The target is a regulator of ribonuclease activity B domain-containing protein from Micrococcaceae.

Target sequence: MTLETELGRLRRSLNDRAAMGEMLEAKREMEHFVSFTTLREATAACAHFERAGFSTDDSAGQDDEGRFPIRVYREQSMDAHSAEQSLRTVYDISGKHNGVYEDFGAVVVMPEGSRPPGFFSRLLGRETEDGENPWVQRSP

Starting minibinder: MSKLFKAIKKVRKEYKIDPSKETFIAITKNLAILSIPVENEEGEEVYRAVIIDISGDEPKVKEYLIPA

Computed backbone of the complex, before any changes:
Amino acid sequence: MTLETELGRLRRSLNDRAAMGEMLEAKREMEHFVSFTTLREATAACAHFERAGFSTDDSAGQDDEGRFPIRVYREQSMDAHSAEQSLRTVYDISGKHNGVYEDFGAVVVMPEGSRPPGFFSRLLGRETEDGENPWVQRSP
Amino acid sequence: MSKLFKAIKKVRKEYKIDPSKETFIAITKNLAILSIPVENEEGEEVYRAVIIDISGDEPKVKEYLIPA
Repeated sequence: MTLETELGRLRRSLNDRAAMGEMLEAKREMEHFVSFTTLREATAACAHFERAGFSTDDSAGQDDEGRFPIRVYREQSMDAHSAEQSLRTVYDISGKHNGVYEDFGAVVVMPEGSRPPGFFSRLLGRETEDGENPWVQRSP
Repeated sequence: MSKLFKAIKKVRKEYKIDPSKETFIAITKNLAILSIPVENEEGEEVYRAVIIDISGDEPKVKEYLIPA
């Protein structure tokens, strides 16, 4: 996928998170999922990600397609500037090592006692009827 | 991580999800939510939300149609 396609996916996610009342300024772990053709490229990329201020997780080893998936993450806010900068950096480093940017993720952080509105409120609210909502982290 | 990642890719293929149409992506250690706008049998726009849970031995995939 192109950088512009990935940024588009991120912006839509952030817009939805903001609309549901998420505290985008709160720190949480933002994760990026990338993959490489060879172990040598994955190893070099991990060192580069770490110099750029990210943590890496290569524990999956080689996947069924013969690729080397890496989870790249750090604690940060999810305001548009911070999240887009993070994605651009990981995308650029991945490309320098002939990797592919696959996906991103982060938990939803809501104010204490709040509920997401609209579509997400209905989905997330149903999950909380069991006493827990794994999608929502509360900021102190 | 590879297990959740494979499950997400499989779901996107199975549900023919166009990345340009996804409206929400939440990915945690063992859970993902993917959603797209779709049209129900009455012609109304609703969301198809696909929840992927890999915490057990087999990936669990649940699909919901959620009103706008």

All structures and binding outcomes here are computed, not measured.

## Candidate 1

Problem: Binder helix residue Ser2 grazes target Ala60. How does S2N alter the predicted interaction?

Solution: It is essentially unaltered. Asn2 brushes more target residues, including Phe33, apparently too lightly to matter. The starting design stays.

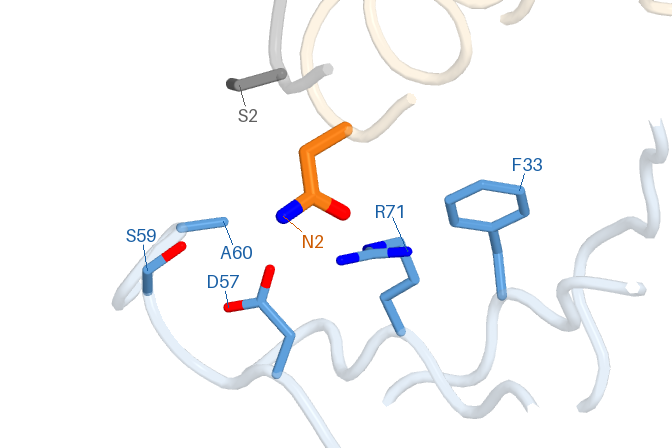
S2N near target Phe33 and Ala60, with old side chains gray, new ones orange and target residues blue. These views use one predicted model apiece and draw its polar contacts as dashes; some don't hold up in repeat predictions, and the text doesn't count them.

## Candidate 2

Problem: Binder helix residue Arg12 forms a salt bridge with target Asp103, near positively charged target Arg9. Is R12N an upgrade or a downgrade?

Solution: A predicted downgrade, with no reliable placement. Short, neutral asparagine probably cannot replace the bridge.

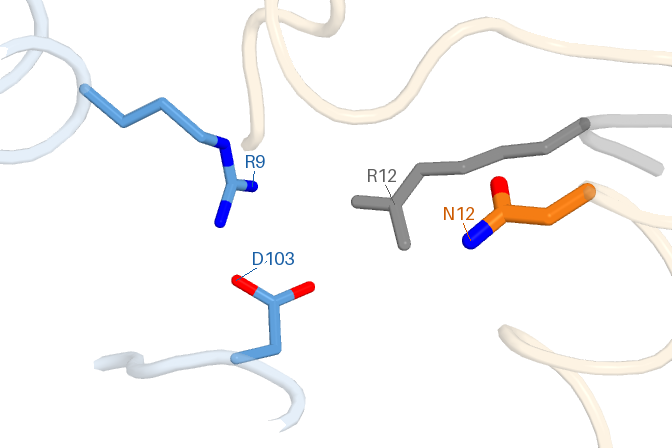
R12N with target Arg9 and Asp103.

## Candidate 3

Problem: Binder Ser35 and Ile66 rest against target Phe119, and binder Ala68 grazes target Arg122. Does S35T/I66V/A68P bind more strongly than the best design so far?

Solution: No, it is predicted to be equivalent. Val66 meets target Leu123 instead and the other two lack persistent contacts, suggesting an adaptable patch.

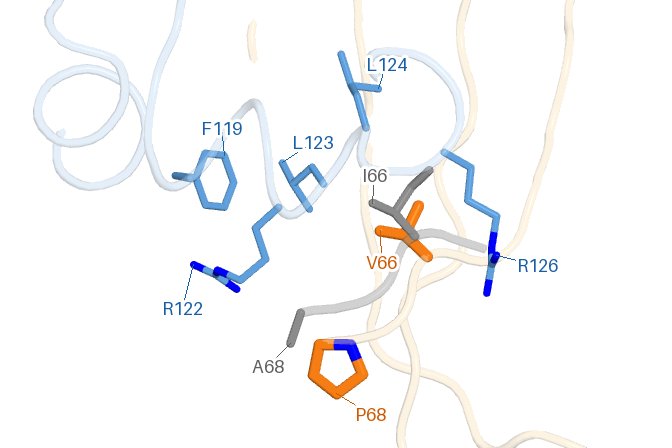
I66V and A68P near target Phe119 and Leu123.

## Candidate 4

Problem: Binder loop residue Pro19 touches target Met1 and hydrogen-bonds through its backbone to target Arg12. Binder Ala49 grazes target Leu123. Is P19Q/A49S an upgrade?

Solution: Yes, a large predicted upgrade, and both mutations are kept. Gln19 lies against target Met1 and Arg9, bonding to Arg9 through its backbone and to the Glu102 backbone through its amide. Ser49 stays marginal, so glutamine is the likelier cause, though it is never tested alone.

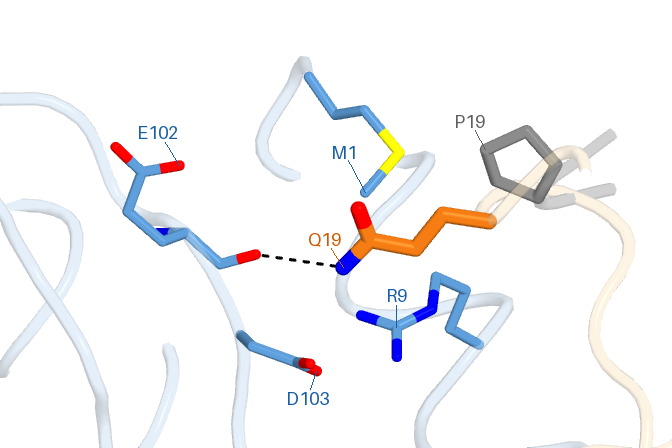
P19Q with target Met1, Arg9 and Glu102.

## Candidate 5

Problem: Binder Arg12 still pairs with target Asp103. Does R12E disrupt association?

Solution: Yes, the predicted disruption is severe, leaving no dependable complex. Glutamate probably replaces attraction to target Asp103 with repulsion.

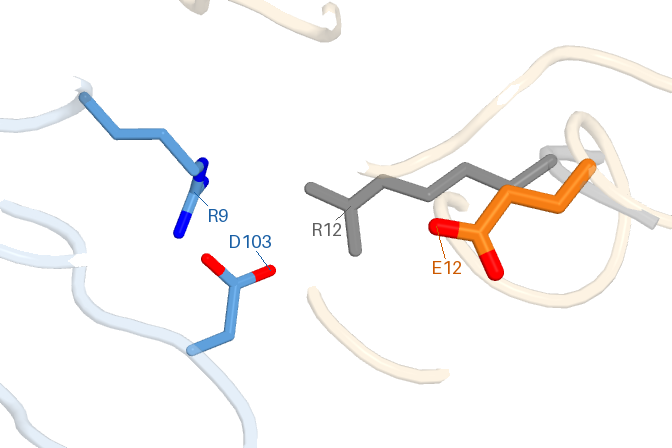
R12E overlaid on the earlier pose, with target Arg9 and Asp103.

## Candidate 6

Problem: Binder Ser2 now has no lasting target contact. Does S2A bind less or more avidly?

Solution: Far more avidly in the prediction, and it is kept. Ala2 only skims target Glu31 and Phe33, but binder Met1 gains a backbone hydrogen bond to target Glu31 and contact with target Gly105. A nonpolar neighbor may help Met1 settle.

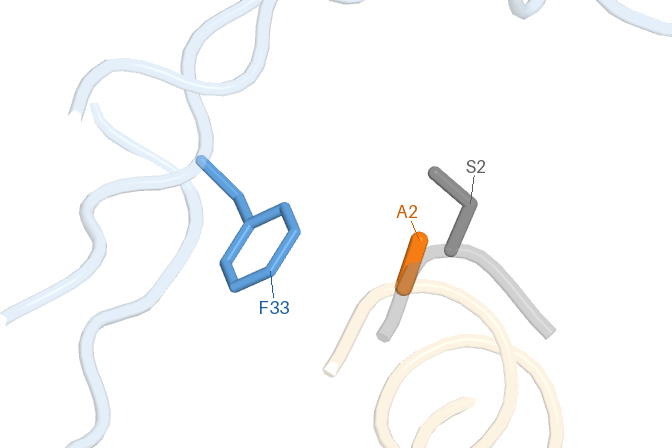
S2A beside target Phe33.

## Candidate 7

Problem: Binder Arg12 bridges to target Asp103, and binder Lys62 touches target Glu127. How does R12K/K62R alter the interaction?

Solution: It is predicted to be greatly diminished. Lys12 retains the bridge, but Arg62 disengages and binder Phe5 loses target Phe104 and Gly105. Arginine's shape may matter at position 12 alongside its charge, although K62R could contribute.

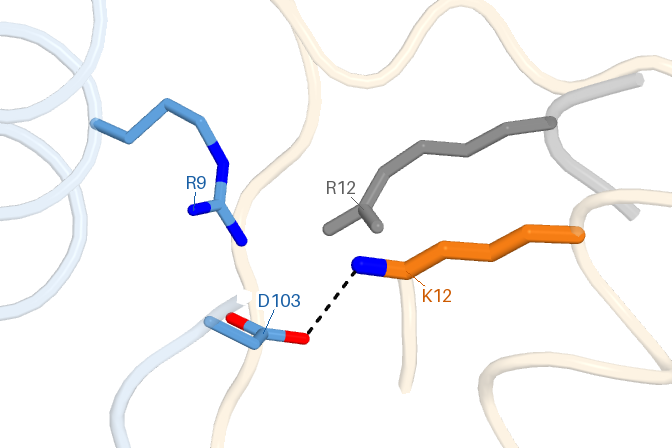
R12K with target Arg9 and Asp103.

## Candidate 8

Problem: Binder Lys29 grazes target Val107, binder Ile33 contacts target Phe120 and Leu123, and binder Ser35 is unengaged. Is K29Y/I33V/S35T an upgrade or a downgrade?

Solution: A predicted upgrade, and all three are kept. The binder repositions, with Tyr29 against target Val107, Val33 skimming target Leu123 and Thr35 free. Covering valine with an aromatic ring plausibly helps, but no mutation is isolated.

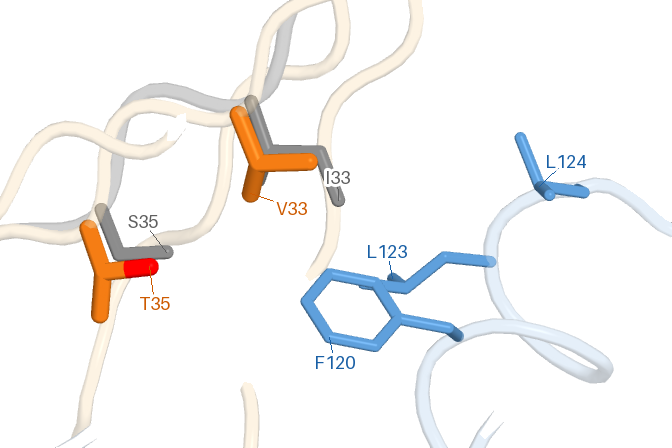
I33V and S35T near target Phe120 and Leu123.

## Candidate 9

Problem: Binder Ala2 grazes target Phe33, binder Phe5 covers target Phe33 and Asp103 through Gly105, and binder Tyr64 touches target Asn133. Is A2M/F5L/Y64M a stronger binder?

Solution: No, its predicted binding is equivalent. Met2 engages target Phe33 and Met64 meets target Trp135, perhaps offsetting the smaller Leu5's loss of target Phe104 and Gly105.

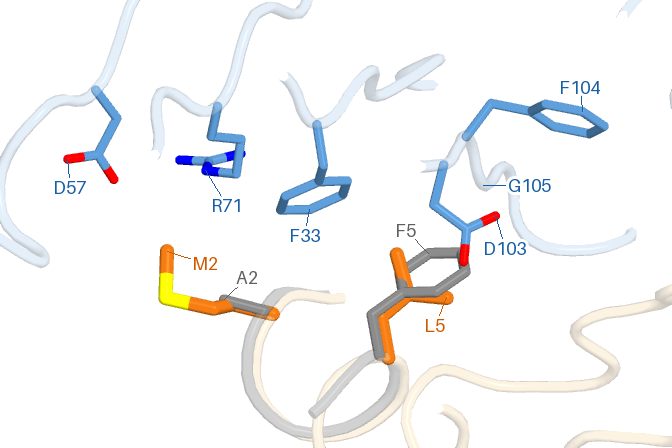
A2M and F5L near target Phe33 and Asp103.

## Candidate 10

Problem: Binder Phe5 covers that same patch, binder Lys62 is free, and binder Leu65 grazes target Trp135 and Val136. Is F5Y/K62R/L65F an upgrade?

Solution: No, a predicted sideways move. Tyr5 retains target Phe33 and Asp103, which may suffice, while Arg62 and Phe65 make no regular contact.

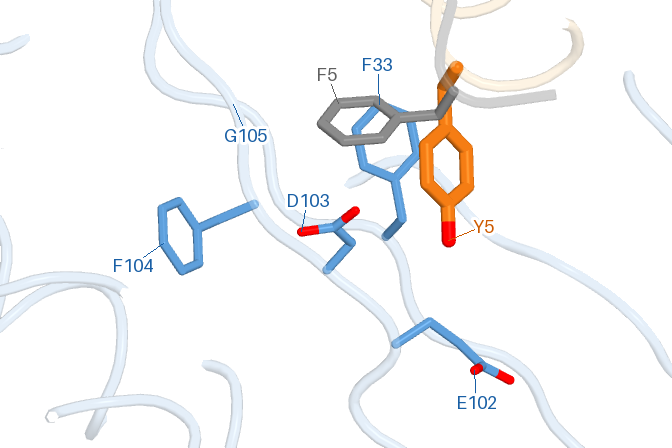
F5Y with target Phe33 and Asp103.

## Candidate 11

Problem: Binder Ser20's backbone hydrogen-bonds to target Arg12, and binder Val33 skims target Leu123. Does S20R/V33I disrupt association?

Solution: No, predicted association is unaffected. Despite some repositioning, Arg20 keeps the bond, which needs no particular side chain. Its added contacts with target Met1 and Thr5, and Ile33's with target Phe120, bring no net gain.

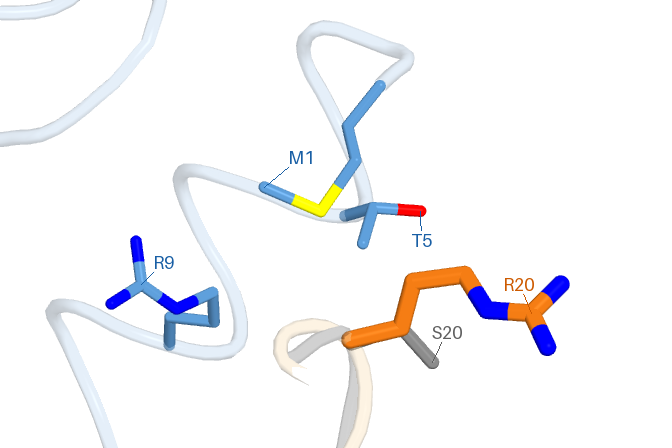
S20R near target Met1 and Thr5.

## Candidate 12

Problem: Binder Phe5 sits against target Phe33, binder Ala26 pairs backbones with target Val108, and binder Tyr29 covers target Val107. Does F5W/A26V/Y29K bind less or more avidly?

Solution: Far less avidly, as modelled. Trp5 hydrogen-bonds to target Glu31 and Val26 adds contacts, but Lys29 only skims target Val107. The binder moves, and its Met1 loses target Glu31, Gly105 and Ala106. These losses may outweigh the gains.

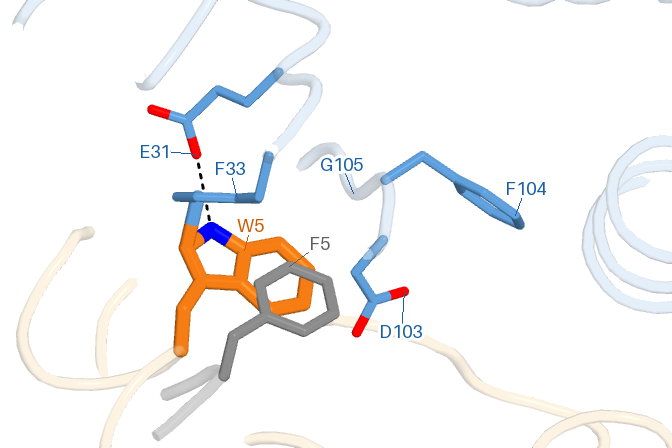
F5W with target Glu31 and Phe33.

## Candidate 13

Problem: Binder loop residue Glu22 forms a salt bridge with target Arg9 and a backbone bond to target Arg12. Binder Val61 is unengaged. How does E22Q/V61Y alter the interaction?

Solution: The predicted interaction is greatly diminished. The binder shifts, leaving Gln22 only a backbone bond to target Arg9. Tyr61 stays unengaged, so the lost charge is the likelier cause.

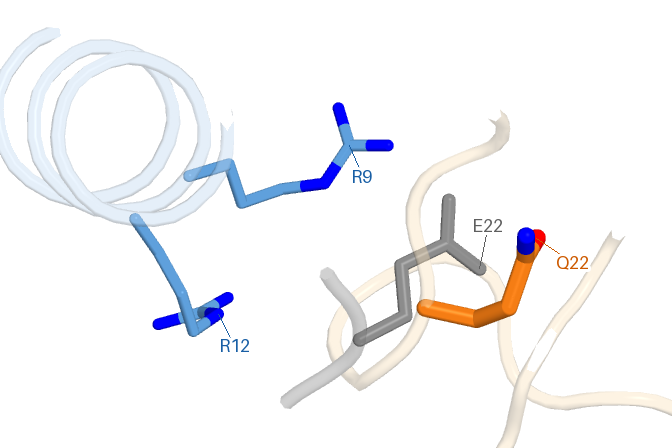
E22Q with target Arg9 and Arg12.

## Candidate 14

Problem: Binder Lys9 grazes target Glu65, binder Phe24's backbone bonds to target Ser13, and binder Val33 skims target Leu123. Is K9M/F24Y/V33I an upgrade or a downgrade?

Solution: A large predicted downgrade, without a trustworthy complex. V33I was tolerated earlier, so suspicion falls on the lost lysine charge or the added tyrosine hydroxyl.

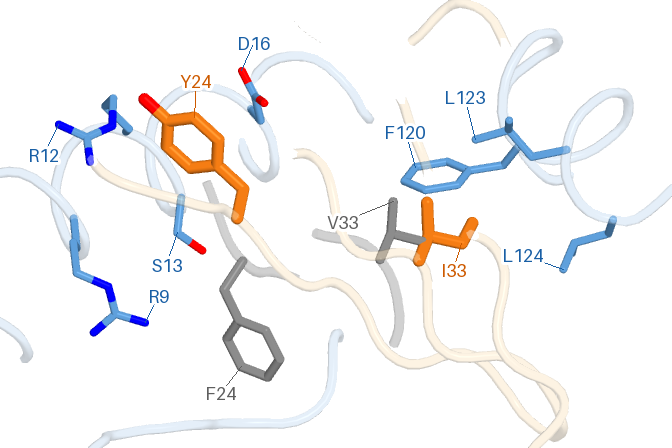
F24Y and V33I overlaid on the earlier pose, near target Ser13 and Leu123.

## Candidate 15

Problem: Binder Ala26 pairs with target Val108, while binder Thr28 grazes target Val107 and binder Tyr29 covers it. Is A26R/T28D/Y29D a stronger binder?

Solution: No, it is predicted to be weaker. Arg26 forms a salt bridge with target Glu31, but the binder moves and its Met1 loses its bond there. Both aspartates merely skim target Val107, whose nonpolar surface probably suits them poorly.

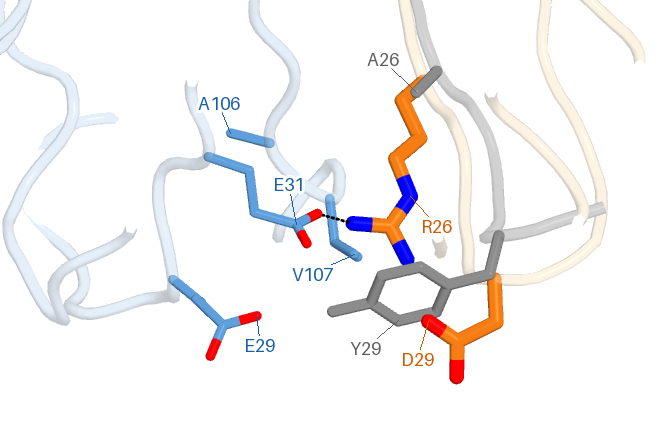
A26R and Y29D near target Glu31 and Val107.

## Candidate 16

Problem: Binder loop residue Lys21 grazes target Arg12, and binder strand residue Leu31 has no lasting target contact. Is K21P/L31Q an upgrade?

Solution: No, a large predicted downgrade, with uncertain placement. The contacts do not explain it, though proline could distort the loop or glutamine unsettle the fold.

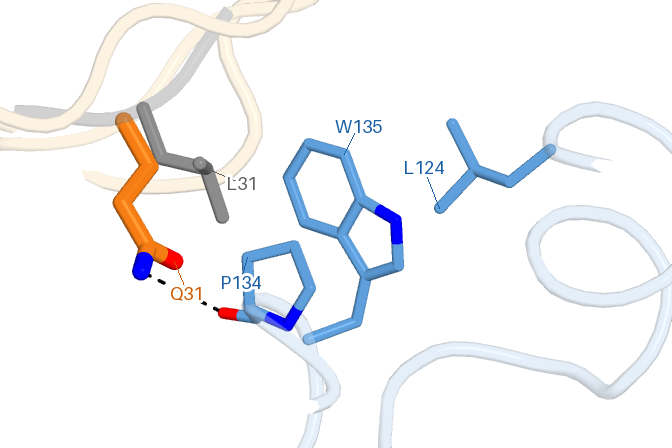
L31Q near target Pro134 and Trp135.

## Candidate 17

Problem: Binder Glu22 bridges to target Arg9 but lies near negatively charged target Asp103. Binder Phe24 and Ala26 bond through their backbones to target Ser13 and Val108, respectively. Does E22D/F24L/A26P disrupt association?

Solution: No, predicted association is promoted, and all three are kept. The shorter Asp22 preserves the bridge while avoiding target Asp103. Leu24 makes only light contacts, and Pro26 retains the backbone bond while touching target Ala106. Less repulsion and closer packing may both contribute.

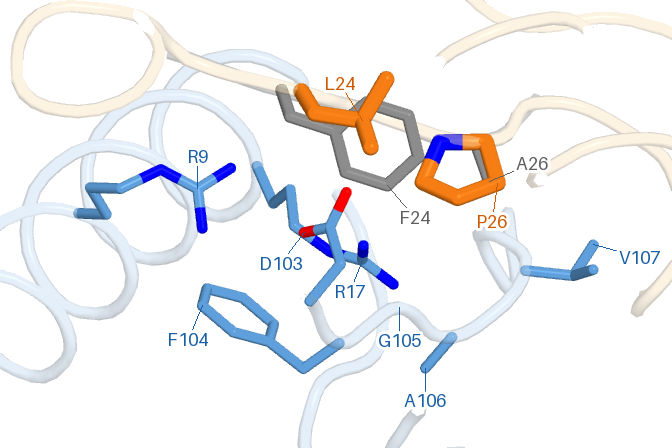
F24L and A26P near target Arg9 and Ala106.

## Candidate 18

Problem: Binder Gln19 bonds to target Arg9 and Glu102, binder Leu24 brushes target Phe104, and binder Ile25 contacts target Arg17 and Leu123. Does Q19P/L24Y/I25V bind less or more avidly?

Solution: Far less avidly in the prediction, with no credible placement. Losing glutamine's amide may hurt, as may shortening Ile25 or introducing Tyr24, also present in candidate 14.

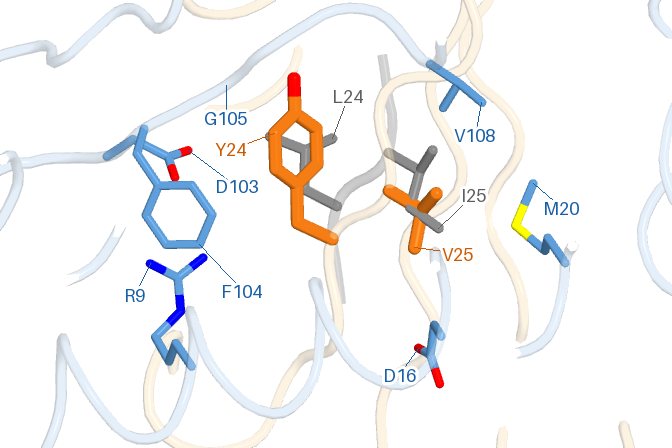
L24Y and I25V near target Arg9 and Phe104.

## What the predictions favor

The best design overall is candidate 17, predicted to bind far better than the start: MAKLFKAIKKVRKEYKIDQSKDTLIPITYNLAVLTIPVENEEGEEVYRSVIIDISGDEPKVKEYLIPA

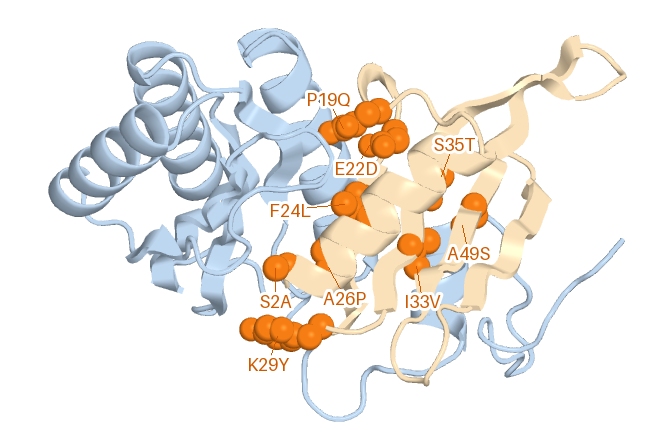
The final complex, with the target pale blue, the binder pale orange and changed side chains as orange spheres.

At the target's charged patch, the predictions favor binder Arg12 facing target Asp103, an acidic residue at binder position 22 facing target Arg9, and binder Gln19 reaching the target's Glu102 backbone.

Along the target's strands and adjoining loop, they favor binder Met1 bonded to target Glu31, a nonpolar residue at binder position 2, and phenylalanine, leucine or tyrosine at position 5 against target Phe33. Binder Pro26 pairs backbones with target Val108, and binder Tyr29 covers target Val107. Nonpolar binder Ile25 and Val33 meet target Leu123.

They disfavor replacing binder Arg12 and, on evidence from combined mutations only, neutralizing position 22, placing tyrosine at 24 or charge at 29. New contacts that come at the expense of binder Met1's hold are also best avoided.